Interviewer: A phenylalanine sits on one of the target's strands, with antibody side chains gathered around it. The target is an ArsR family transcriptional regulator from a Candidatus Bathyarchaeota archaeon, and the binder is an antibody Fv.

Target: MRKKMNIDDLIMEVLREAGRPLTTVEIADMVLAKKEVCLDEIPLYLNRLEKTGLIVKKFDVKTKTYFWSLS

Starting design: VH: EVQLVESGGGLVQPGGSLRLSCAASGFTISDYPIHWVRQAPGKGLEWVAYIILEEDAISYADSVKGRFTISADTSKNTAYLQMNSLRAEDTAVYYCARPDIGGTPTLAYWGQGTLVTVSS VL: DIQMTQSPSSLSASVGDRVTITCRASQSIASLLAWYQQKPGKAPKLLIYSASSLQSGVPSRFSGSRSGTDFTLTISSLQPEDFATYYCQQAAMMSPTFGQGTKVEIK

The two are predicted to dock like this:
Amino acid sequence: MRKKMNIDDLIMEVLREAGRPLTTVEIADMVLAKKEVCLDEIPLYLNRLEKTGLIVKKFDVKTKTYFWSLS
Amino acid sequence: EVQLVESGGGLVQPGGSLRLSCAASGFTISDYPIHWVRQAPGKGLEWVAYIILEEDAISYADSVKGRFTISADTSKNTAYLQMNSLRAEDTAVYYCARPDIGGTPTLAYWGQGTLVTVSS
Amino acid sequence: DIQMTQSPSSLSASVGDRVTITCRASQSIASLLAWYQQKPGKAPKLLIYSASSLQSGVPSRFSGSRSGTDFTLTISSLQPEDFATYYCQQAAMMSPTFGQGTKVEIK
């Protein structure tokens, strides 16, 4: 059963609440902890949000991961 | 249509060198990470290296670090794997691959592979 | 490094059987896991991304699930074209790690 939640809004809220850049894993876990959505496509939503300019990504070569933050 | 075509495999003696090419079409290689993944005969998949041109980032598996060099020529839309100081354990089919979206190494597109045999 | 422990290494099954393959990550990767199918002489084919999402063109008999760091690929009714080797892969880091593979053979 599909939830009524806007995943974009949850991601934006998680990033706002954190007050720091988050990894994809951190965002996925924090959105899951809100227990309001089907979580399997978090990378897809992050990529779409980044293309709209609402969030930015920064690659960290040491950890080999992307960090996501509000624009 | 997205395509990746590897070339440059062959037979080489231990200590030798070989350069593999990954010719891309249907997309621009500066827009997506390019990975090399290898598979020794009868064995599983082993990630070898990536180049992420957008991020100016390159990384290698520990097993090849210092011996292999990944690079790209955007004017030819081609990535390369320069393999030096080859060892018997480098014998494998070498694939290049890229993800469907740039923030994940979920490899949606693969080439056909090119065989590298390192033998006396 | 994130290690992926896949089991079993091989299994024998008949057409129509339900097949289950498991993979365990050495640390949390959220749902950032992919499954691949590989037939002899061919490149791997992406089946499932984000633990449970089917790649376009993949038959609905394939499904994936997650419980913590444990991941499962299920084939609900095995078909002749499904005899292949299957790999899991963590997608949490841009330097992926693959499981050892599971060969699904004809019984």

Designer: That is Phe59. Every structure and outcome here is computed, not measured. Numbering runs sequentially along each chain. Binder residues carry HC or LC, for heavy or light chain, and unlabelled residues are the target's.

Interviewer: HC Gly103, in CDR-H3, only grazes Asn47 and Tyr66. Is G103E positive, negative or null for affinity?

Designer: Positive, by prediction, so it becomes the working design. The glutamate forms a salt bridge with Lys57, hydrogen-bonds to Asn47 and packs against Tyr66 and Trp68. Those gains apparently outweigh the nearby like charge of Glu50.

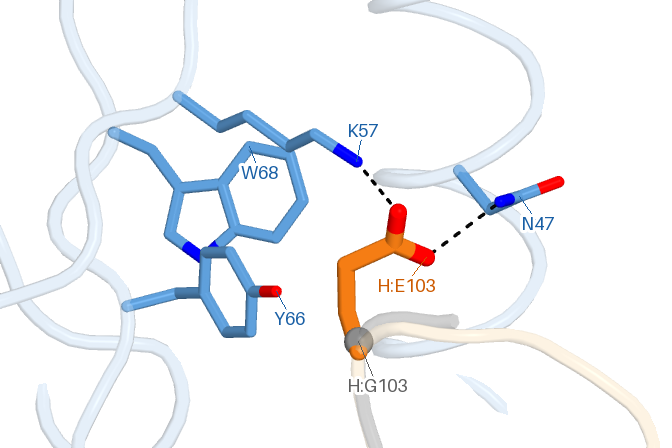
HC G103E near Asn47, Lys57, Tyr66 and Trp68, with the old side chain gray, the new one orange and target residues blue. Each close-up shows one of several predicted models, with close polar atoms joined by dashes; some don't hold up in repeat predictions, and the text doesn't count them.

Interviewer: Framework residue LC Tyr49 rests against Glu41. Would Y49K be worth keeping?

Designer: Yes, predicted binding improves, and it is kept. Lysine makes a salt bridge with Glu41, probably suiting that acid better than a neutral ring does.

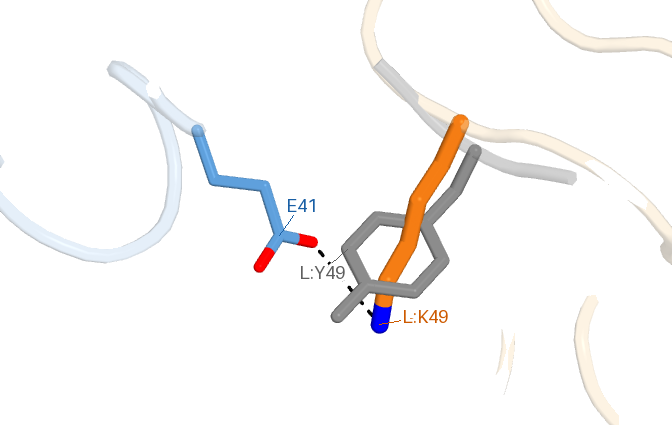
LC Y49K beside Glu41.

Interviewer: This candidate combines HC I101Y with LC I29L and L32P. HC Ile101 contacts Pro43, Leu44 and Asn47. LC Ile29 brushes Val25, while LC Leu32 covers Thr24, Val25 and Pro43. Does the set damage the interface?

Designer: Yes, binding likely suffers badly, so it is dropped. The tyrosine misses Pro43, both new LC residues only skim Val25, and LC Ser28 loses its hydrogen bond to Asp29. Lost packing may explain it, but this candidate cannot single out a swap.

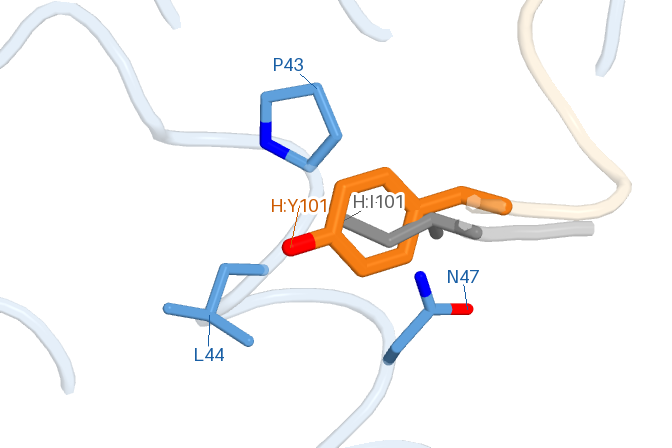
HC I101Y with Pro43, Leu44 and Asn47.

Interviewer: HC Ser59, in CDR-H2, hydrogen-bonds to Lys64. Does S59R bind more strongly than the working design?

Designer: No, modelled binding weakens sharply. The arginine finds no stable partner, and the antibody sits differently on the target. A long, positive side chain plausibly fits poorly beside a lysine.

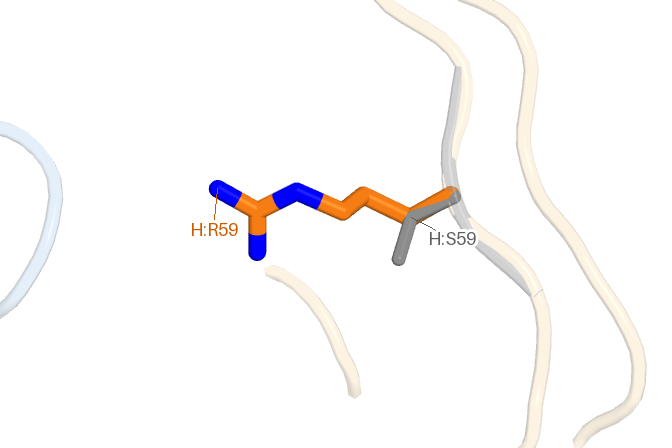
HC S59R, with the old binder laid onto the new pose and no target residue close enough to draw.

Interviewer: Consider HC I101Y alone, replacing the isoleucine against Pro43, Leu44 and Asn47. Does it raise, lower or preserve binding?

Designer: It raises predicted binding and joins the working design. Tyrosine retains that packing, extends it to Glu41, and hydrogen-bonds to Glu41 and the Leu44 backbone. A ring with a hydroxyl seems well matched to this partly polar surface. The earlier combination's loss therefore probably involves its LC swaps.

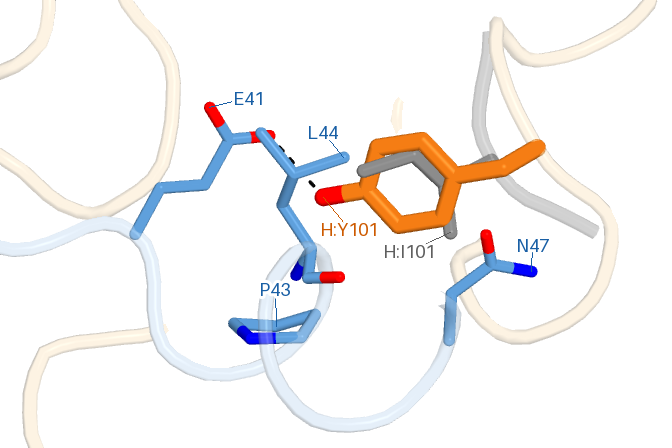
HC I101Y among Glu41, Pro43, Leu44 and Asn47.

Interviewer: Does HC Y101G, replacing that tyrosine and its links to Glu41 and Leu44, improve affinity?

Designer: No, predicted affinity drops steeply. Glycine holds no lasting contact, and HC Glu54 loses its salt bridge to Lys57. Small gains elsewhere apparently cannot replace the ring.

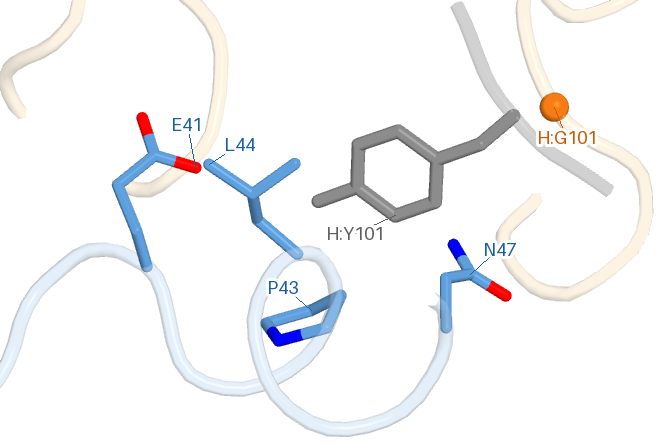
HC Y101G near Glu41, Pro43, Leu44 and Asn47.

Interviewer: LC Met94, in CDR-L3, lies against Phe59, Lys64 and Tyr66, with a backbone-to-backbone hydrogen bond to Lys64. How do you rate M94V?

Designer: Negative, most likely, so methionine stays. Valine keeps the backbone bond and aromatic contacts but stops packing on Lys64, and HC Tyr101 loses its bond to Leu44. Methionine's reach probably helps.

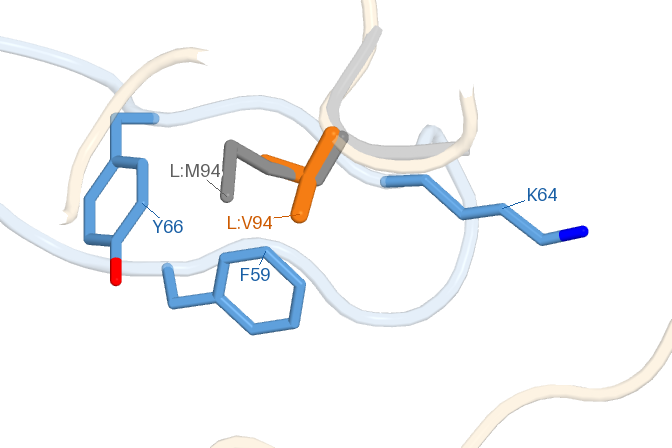
LC M94V with Phe59, Lys64 and Tyr66.

Interviewer: Now HC P33D, Y50F and I58T together. HC Pro33 and HC Ile58 have no consistent target contact, and HC Tyr50 just reaches Phe59 and Lys64. Are they worth adopting?

Designer: Yes, computed binding improves, and all three carry forward. HC Phe50 packs on Phe59, while the aspartate and threonine make no steady contact. Elsewhere, HC Ser59 settles against Lys64 and HC Thr104 against Pro43. Aromatic packing is a plausible contributor, but no swap is isolated.

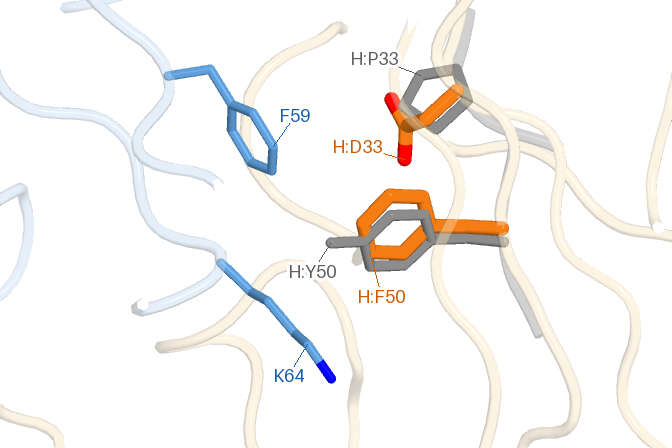
HC Y50F and P33D, with Phe59 and Lys64.

Interviewer: HC Tyr101 still spans Glu41, Pro43, Leu44 and Asn47. Does Y101L harm the interface?

Designer: Yes, predicted binding suffers greatly. Leucine packs on the last three, but loses Glu41 and the hydrogen bonds. Hydrophobic packing alone seems insufficient to match tyrosine.

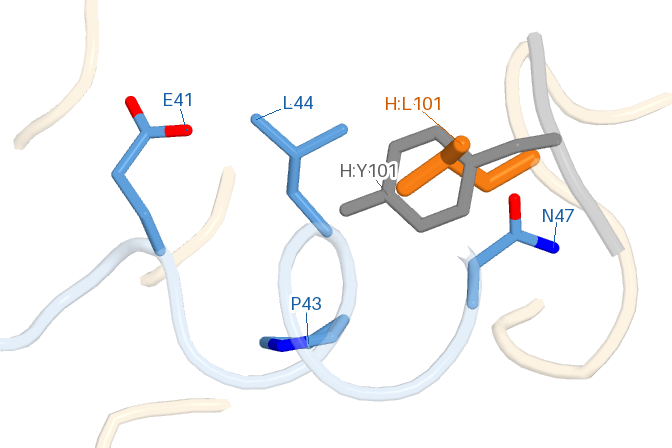
HC Y101L near Glu41, Pro43, Leu44 and Asn47.

Interviewer: HC Glu103 pairs with Lys57, bonds to Asn47 and touches Tyr66 and Trp68. Does E103W strengthen binding?

Designer: No, binding is expected to be much weaker. Tryptophan leans on Lys57 and Tyr66, but the salt bridge, hydrogen bond and Trp68 contact vanish. Bulk appears a poor substitute for charge here.

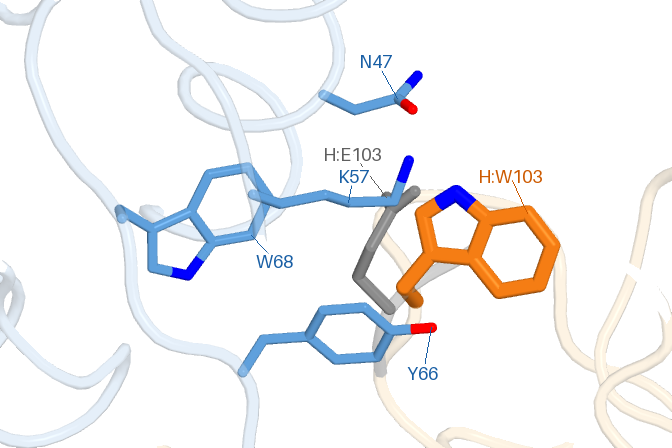
HC E103W with Asn47, Lys57, Tyr66 and Trp68.

Interviewer: Consider LC K49L, at the lysine that packs and pairs with Glu41. Which way does binding go?

Designer: Down, in the prediction. Leucine still touches Glu41 but cannot form a salt bridge, and LC Ser53 loses its hydrogen bond there. With tyrosine also trailing lysine, positive charge looks like the advantage.

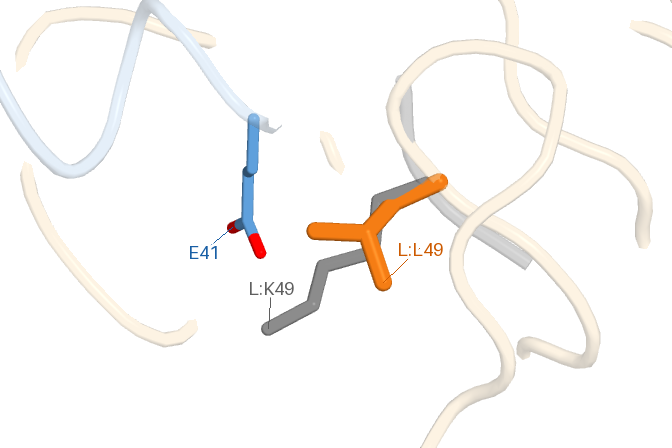
LC K49L beside Glu41.

Interviewer: LC Leu32, in CDR-L1, covers Thr24, Val25 and Pro43. Does L32N improve affinity?

Designer: No, modelled affinity falls a long way. Asparagine hardly meets those residues, and new hydrogen bonds from LC Ser50 and LC Ser52 to Asp40 do not compensate. This largely nonpolar patch probably needs a hydrophobic side chain with reach, which proline also lacks.

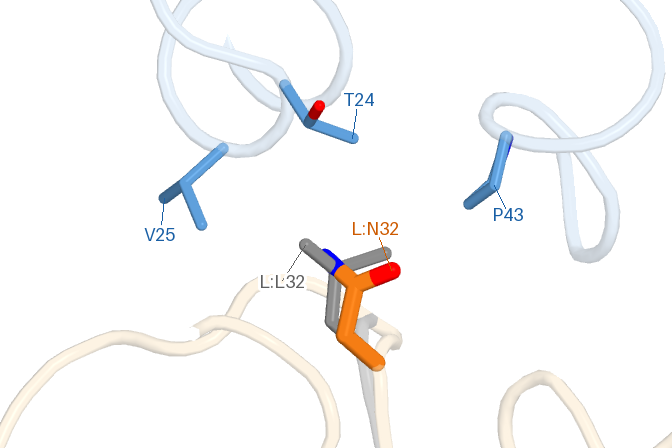
LC L32N facing Thr24, Val25 and Pro43.

Interviewer: LC Met93 lies along Lys64 and Thr65. What is your rating for M93Y?

Designer: Negative, most likely. Tyrosine keeps only Thr65, and HC Ser59 loses its hydrogen bond to Lys64. A flexible chain may fit beside that lysine more easily than a rigid ring.

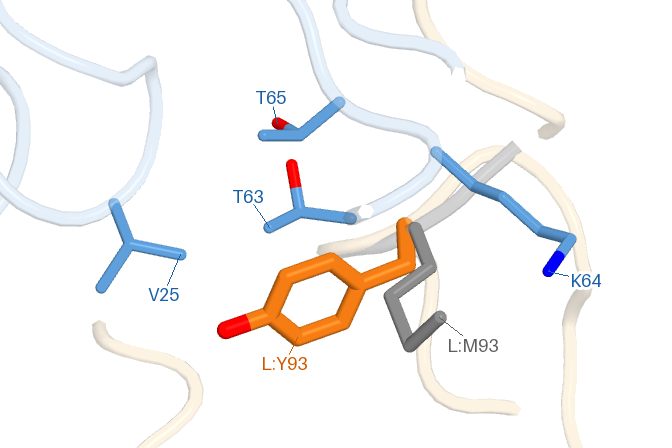
LC M93Y with Val25, Thr63, Lys64 and Thr65.

Interviewer: HC Tyr101 hydrogen-bonds to Glu41 and Leu44. Would Y101T be worth keeping?

Designer: No, predicted binding declines heavily. Threonine packs only on Asn47. It has a hydroxyl, but is presumably too short to deliver it to tyrosine's partners.

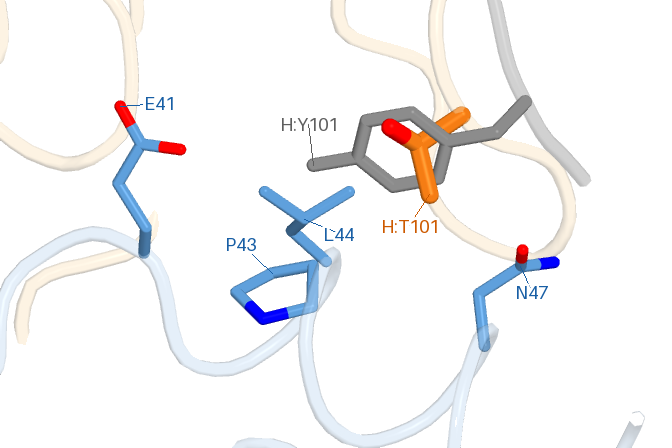
HC Y101T near Glu41, Pro43, Leu44 and Asn47.

Interviewer: LC Ser53, in CDR-L2, touches and hydrogen-bonds to Glu41. Does S53L damage the interface?

Designer: No, binding likely holds, though with no clear gain the serine stays. Leucine keeps the packing and gives up the bond, which may be dispensable while LC Lys49 and HC Tyr101 engage Glu41.

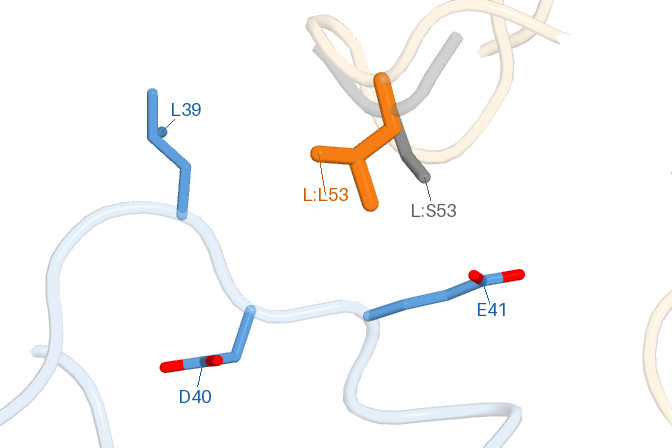
LC S53L with Leu39, Asp40 and Glu41.

Interviewer: Does HC Y101P, replacing the ring that stretches from Glu41 to Asn47, give stronger binding?

Designer: No, computed binding is far weaker. Proline scarcely reaches Asn47, and HC Glu55 loses its hydrogen bond to Tyr66. Missing tyrosine's reach and hydroxyl is the likely cost, and proline may also constrain the loop.

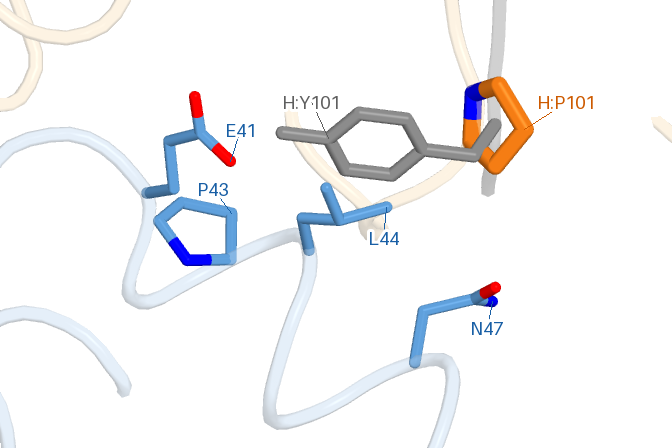
HC Y101P near Glu41, Pro43, Leu44 and Asn47.

Interviewer: Which design comes out best overall?

Designer: The one carrying HC P33D, Y50F, I58T, I101Y and G103E with LC Y49K. It is predicted to bind far better than the start, and its interface is modelled with confidence.

Final design: VH: EVQLVESGGGLVQPGGSLRLSCAASGFTISDYDIHWVRQAPGKGLEWVAFIILEEDATSYADSVKGRFTISADTSKNTAYLQMNSLRAEDTAVYYCARPDYGETPTLAYWGQGTLVTVSS VL: DIQMTQSPSSLSASVGDRVTITCRASQSIASLLAWYQQKPGKAPKLLIKSASSLQSGVPSRFSGSRSGTDFTLTISSLQPEDFATYYCQQAAMMSPTFGQGTKVEIK

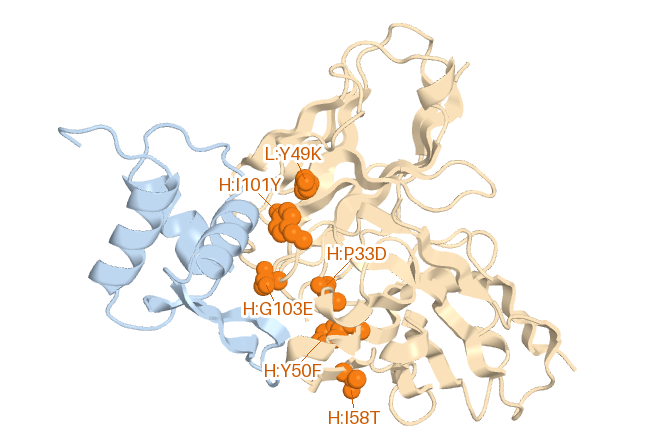
The whole final complex, with the target pale blue, the binder pale orange and side chains that differ from the start as orange spheres.

Interviewer: What does this target want from a binder?

Designer: The predictions favor tyrosine at HC 101, packing on the target's helix and hydrogen-bonding to Glu41 and the Leu44 backbone. They favor complementary charges: glutamate at HC 103 for Lys57, and lysine at LC 49 for Glu41.

They also favor leucine at LC 32 over Val25 and Pro43, and methionines at LC 93 and 94 with a small serine at HC 59 around Lys64. Phe59 is surrounded by mostly nonpolar side chains, including HC Phe50, whose own contribution is untested. LC 53 accepts serine or leucine.

On these predictions, avoid smaller or purely hydrophobic residues at HC 101, neutral replacements for those salt bridges, a short polar residue at LC 32, and arginine at HC 59.